A phenylalanine on a β-strand, with small and aliphatic residues around it and acidic loops nearby, is the most distinctive feature of the site considered here. The target is the bacterial ATP synthase epsilon chain, and the binder is a 122-residue nanobody, numbered sequentially like the target. All structures and binding effects are computed estimates, which only experiments could confirm.

Target sequence: MAALQVELVAADRKVWEGEASQVSARSVEGDLGVLPGHQPMLCVLAEGEVRINSGGWRTATVDGGFMSVDHDRVTIVAETVDAAGMGS

Starting design: QVQLVETGGGLVQAGGSLRLSCAASGNLFGILRIGWYRQAPGKQRELVAAIKLLGRLVYADSVQGRFTISRDNAKNAVYLQMNSLTPEDTAVYFCNAQKISEPRLSRIVDYWGQGTQVTVSS

Computed backbone of the complex, before any changes:
Amino acid sequence: MAALQVELVAADRKVWEGEASQVSARSVEGDLGVLPGHQPMLCVLAEGEVRINSGGWRTATVDGGFMSVDHDRVTIVAETVDAAGMGS
Amino acid sequence: QVQLVETGGGLVQAGGSLRLSCAASGNLFGILRIGWYRQAPGKQRELVAAIKLLGRLVYADSVQGRFTISRDNAKNAVYLQMNSLTPEDTAVYFCNAQKISEPRLSRIVDYWGQGTQVTVSS
């Protein structure tokens, strides 16, 4: 089964990385979801939740940022990440 | 790469005003936050004011109500209007931009200007 390779990066640390079946996020232009095979994309994230399905849903809150998708690699970068829901 | 150049520093009497300018050039894509830090002798560099990616303004408690940060996107410039200055505001003021790294977008990098001295005499 194909998987996404996900990194969630804050200004002070790499918050989480791993394989995921899906990522969802809130962009400034609307909510979006990413599955394996998604076309390349770069978007600006609104304040809100980023959800990552990696053996179950994990949730972080970002204060804005960027999300990049390319060849099943998903990188989410934000200045501040509240990672209480990520299960470190 | 990002280049940041500060102007507007100088000597001013207590109660006076100064306006700092920061001209940004280079690859300005991916800025998460841009603004001003300051460092007084023997102290750690501290945040003064910043504009975040989505437009929210942040101020240190010590400058709230006296300093105003603004930007002019056409000129790629960020300004710090400093009013009601006191000797405690004496420091080197640095423009800072926090930007995503390229090409992988997997790191956040800080860029700094050279700094401009602000001296407030009593």

The phenylalanine is the target's F66, against which the binder rests L32 of CDR1, L53 of CDR2 and I100 of CDR3. The binder's R33 forms a salt bridge with target E79, and its K52 with both D63 and E79. Each round mutates the working design, the best so far, and is compared with it.

Carrying R33→E/L53→H/L54→I, the binder forms a far weaker predicted interaction than the working design. No reliable pose emerges, so any explanation is inference: glutamate would repel the target's E79, histidine brings polarity to G65 and F66, and isoleucine reshapes the CDR2 contact with A46, E47 and G64.

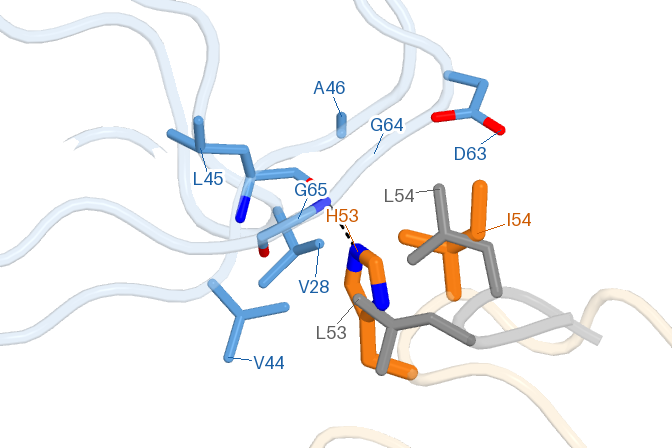
Binder L54→I and L53→H near target V44, A46, G64 and G65, with old side chains gray, new ones orange and target residues blue. Here and below, any dashes link polar atoms that lie close in one sampled model; the text counts only contacts that most of the models share.

The computed effect of G30→N/R33→L/L105→I is to destabilize the complex. In CDR1, N30 makes fuller contact with target F66, while I105 in CDR3 extends from S68 to T75 and V77. However, L33 can only lie against E79, and the lost salt bridge may outweigh these gains.

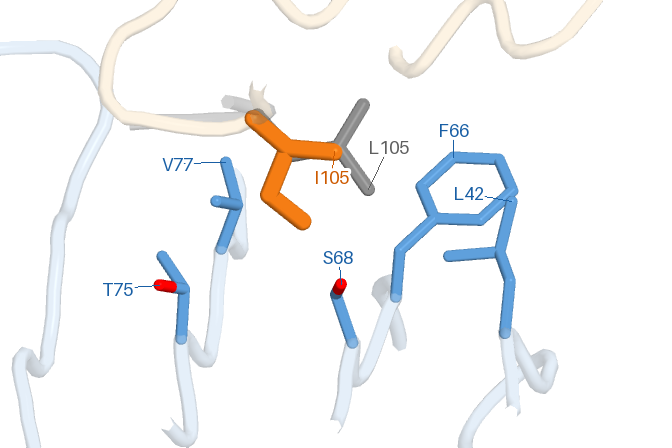
Binder L105→I beside target S68, T75 and V77.

With F29→L/R33→T, the binder is impaired in predicted binding. The CDR1 contact between F29 and target L42 disappears, and T33 offers E79 a hydrogen bond, probably a poor substitute for an opposite charge.

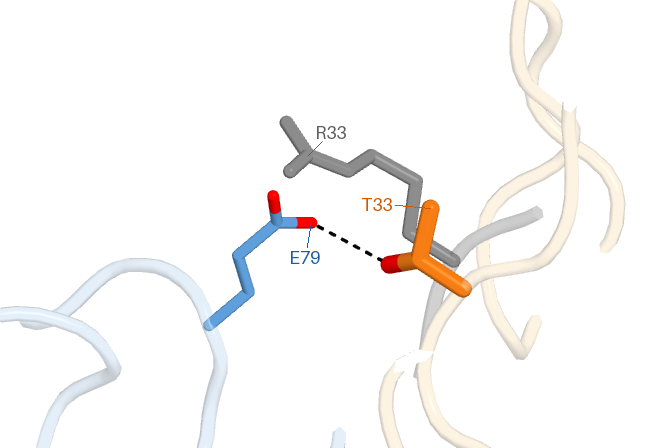
Binder R33→T beside target E79.

If F29→I/R33→Y/L105→R is engineered into the binder, the target is expected to find it a looser partner. R105 hydrogen-bonds to target S68 and reaches L42, but I29 only grazes L42, and Y33 meets E79 without a salt bridge. The missing positive charge at 33 is again a likely cause.

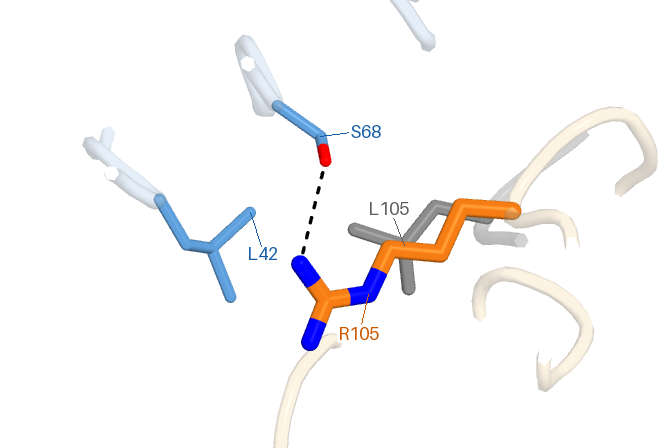
Binder L105→R beside target L42 and S68.

By the model's reckoning, the R33→H/L54→P variant is a far weaker binder, with no dependable pose. A mostly neutral histidine would pair poorly with target E79, and proline could distort CDR2 where leucine covered A46, E47 and G64.

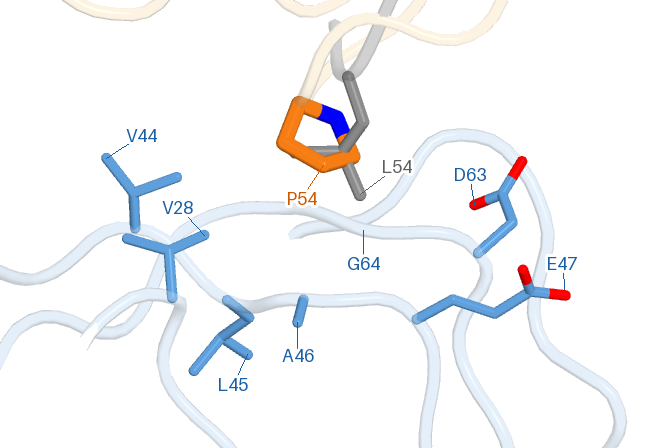
Binder L54→P near target A46, E47 and G64.

Carrying L32→N alone, the binder forms a far weaker modelled interaction and cannot be placed with confidence. Leucine lay against target F66 and A78. Asparagine is similar in size but polar, which suggests that this patch needs a hydrophobic partner.

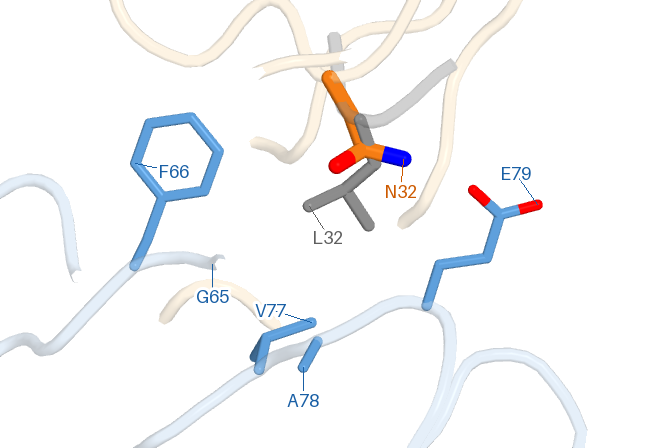
Binder L32→N near target F66 and A78.

The predicted outcome of K52→R/L54→N is a less stable complex. R52 retains the salt bridges to target D63 and E79, whereas N54 trades contact with A46, E47 and G64 for a hydrogen bond to the D63 backbone. Losing the leucine's nonpolar surface seems the likelier cost.

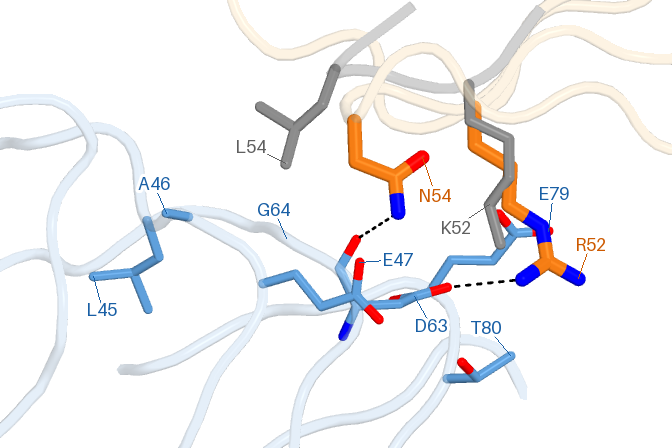
Binder L54→N and K52→R near target A46, E47, D63 and E79.

With L53→A, the binder is severely impaired in computed binding, and no reliable pose remains. Target G65 has no side chain, so it leaves room beside F66 that leucine presumably fills and a methyl group cannot.

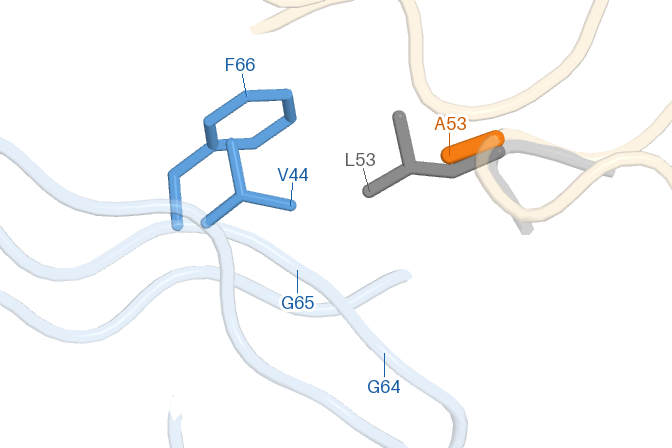
Binder L53→A near target G65 and F66.

Given Q98→R, the binder should present the target with a tighter partner, according to the prediction. This CDR3 glutamine only brushed target A11 and E79, while arginine lies against both and forms a salt bridge with E79. The acid evidently has room for another positive neighbour, and the mutation enters the working design.

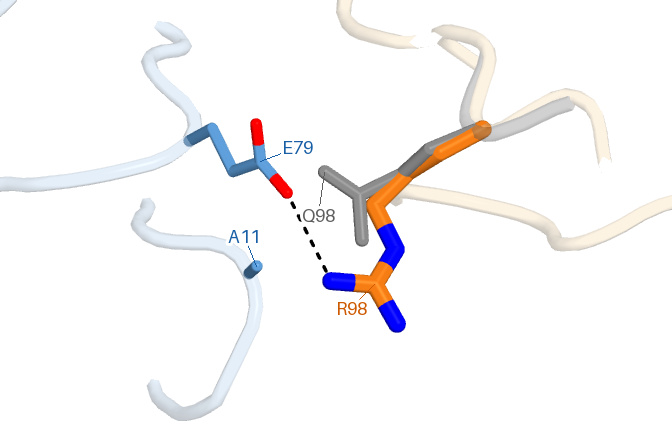
Binder Q98→R beside target A11 and E79.

The model rates the L53→T/R98→N variant a far weaker binder and finds no trustworthy pose. Asparagine cannot keep the new salt bridge to target E79, and threonine, short and partly polar, is probably ill suited to G65 and F66.

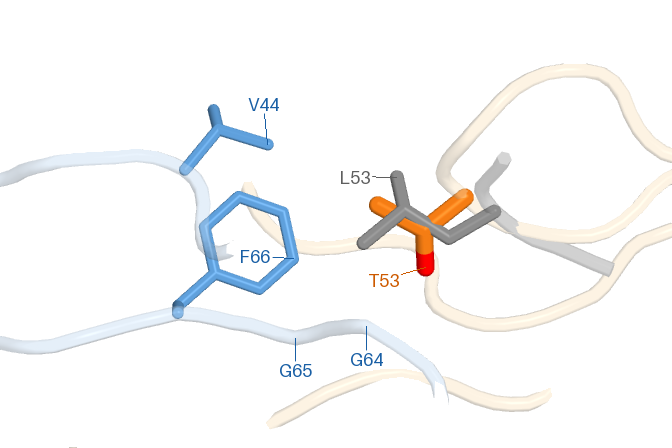
Binder L53→T near target V44, G65 and F66.

Carrying V58→I/P103→E, the binder forms a stronger predicted interaction than the working design. Neither position, in CDR2 and CDR3 respectively, makes steady contact with the target before or after. Elsewhere, binder S106 gains a hydrogen bond to target E7 and L32 regains a contact with A78 that comes and goes between rounds. The effect may be indirect, through loop shape, and both mutations are kept.

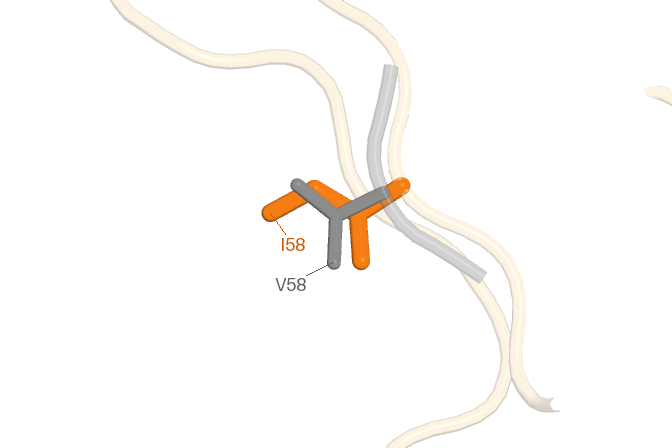
Binder V58→I, with no target residue close enough to be drawn.

In the calculation, G30→Q/I100→V/S106→N stabilizes the complex. Where glycine scarcely reached target F66, Q30 lies against it and L42. V100 touches F66 and V77, whereas I100 had by now kept only V77, and N106 preserves the hydrogen bond to E7 while adding surface against it. Any of these may contribute, and all are carried forward.

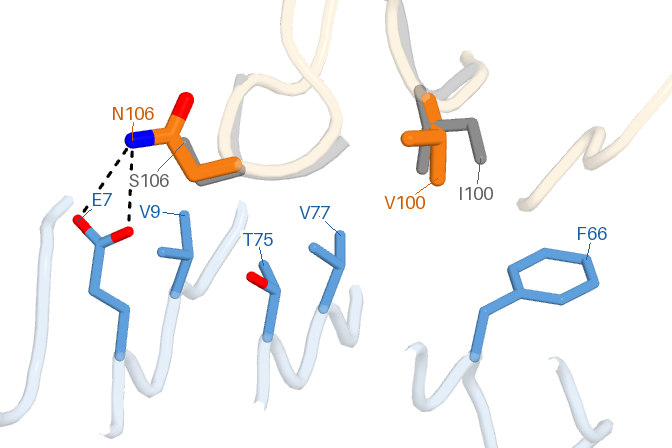
Binder S106→N and I100→V near target E7, F66 and V77.

With K52→R/L54→S, predicted binding is impaired. R52 now pairs with target D63 but not E79, and the small serine gives up A46 and G64 for a glancing touch on D63. Since arginine has again arrived with a polar residue at 54, their effects cannot be separated.

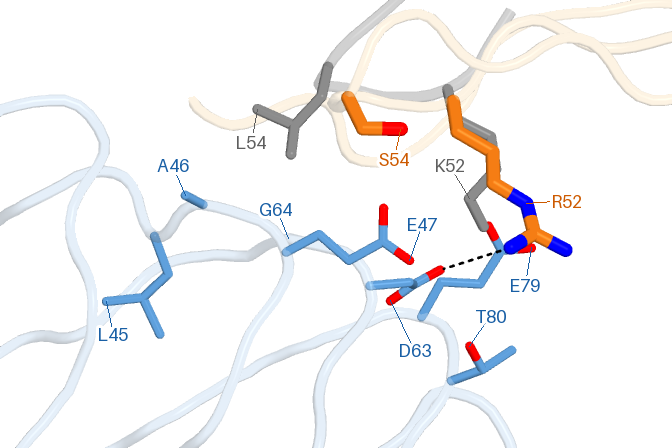
Binder L54→S and K52→R near target A46, D63, G64 and E79.

If F29→S/Q30→L is introduced, the target is predicted to find the binder a tighter partner. Both positions lose contact with target L42, and L30 stays on F66. Leucine may suit the aromatic ring better than glutamine, though the contacts alone do not explain the gain. The pair joins the working design, which suggests that F29 was not the main loss in earlier rounds.

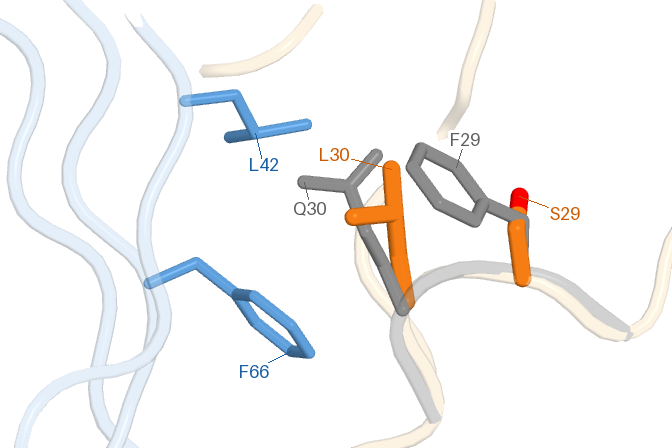
Binder Q30→L and F29→S near target L42 and F66.

By the model's estimate, the R33→Q/R56→K/R107→E variant is a weaker binder. Q33 hardly reaches target E79, and binder K52 also loses its salt bridge to that residue. K56 in CDR2 drops a marginal contact with D63, while position 107 in CDR3 has no steady contact either way. Weaker pairing with E79 is the most plausible cause.

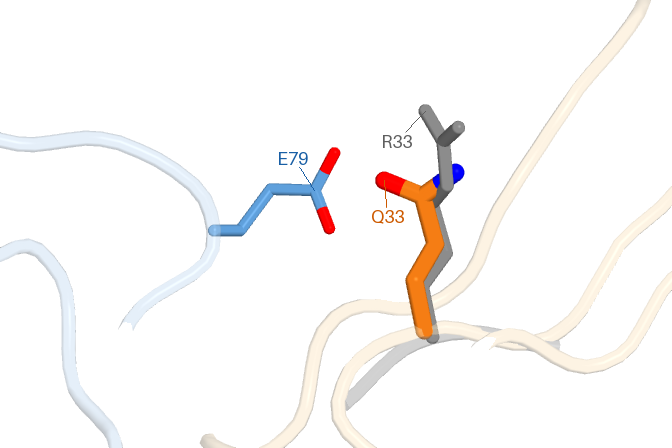
Binder R33→Q beside target E79.

Carrying L32→M/L53→I, the binder forms a far weaker computed interaction. Yet M32 spreads from target F66 to V77, A78 and E79, and I53 adds G64 to V44, G65 and F66. The contacts do not account for the loss, although it hints that side-chain shape matters here beyond hydrophobicity.

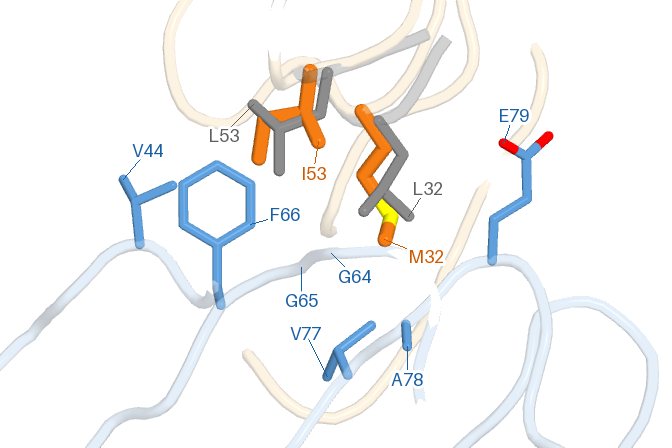
Binder L53→I and L32→M near target V44, G65, F66 and A78.

The modelled effect of I108→V is to leave the complex about as stable as before. The shorter CDR3 side chain keeps target A11 but loses V77, apparently at little cost. The working design retains I108.

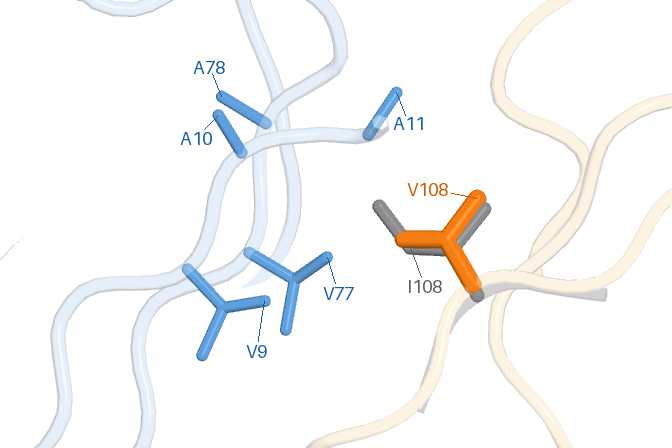
Binder I108→V near target A11 and V77.

The best design overall is therefore the one reached with F29→S/Q30→L. It differs from the start by F29→S/G30→L/V58→I/Q98→R/I100→V/P103→E/S106→N, has a confidently modelled interface, and is predicted to bind far better.

Final design: QVQLVETGGGLVQAGGSLRLSCAASGNLSLILRIGWYRQAPGKQRELVAAIKLLGRLIYADSVQGRFTISRDNAKNAVYLQMNSLTPEDTAVYFCNARKVSEERLNRIVDYWGQGTQVTVSS

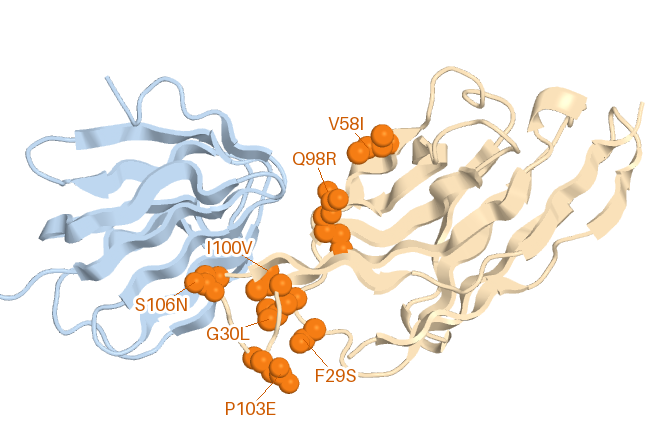
The whole final complex, with the target pale blue, the binder pale orange and side chains that differ from the start as orange spheres.

For this target, the predictions favor aliphatic side chains around F66 and positive charge around E79 and D63. The binder's L32 and L53 have the clearest support, since a polar residue at 32 or a small one at 53 is enough to cause a large predicted loss. L30 and V100 complete the cover of F66, and L54 lies over A46, E47 and G64. On the acidic side, R33, K52 and R98 converge on E79, with K52 also engaging D63. Only the benefit of R98 is shown in isolation, but every variant that replaces R33 or L54 fares worse. At the margins, N106 supplies a hydrogen bond to target E7, position 108 tolerates valine, and the contact between F29 and target L42 appears dispensable.

The predictions argue against neutral or acidic replacements facing E79 and against polar or shortened substitutes for the leucines at 32, 53 and 54. Even hydrophobic exchanges at 32 and 53 call for caution, because touching more of the target does not by itself improve computed binding.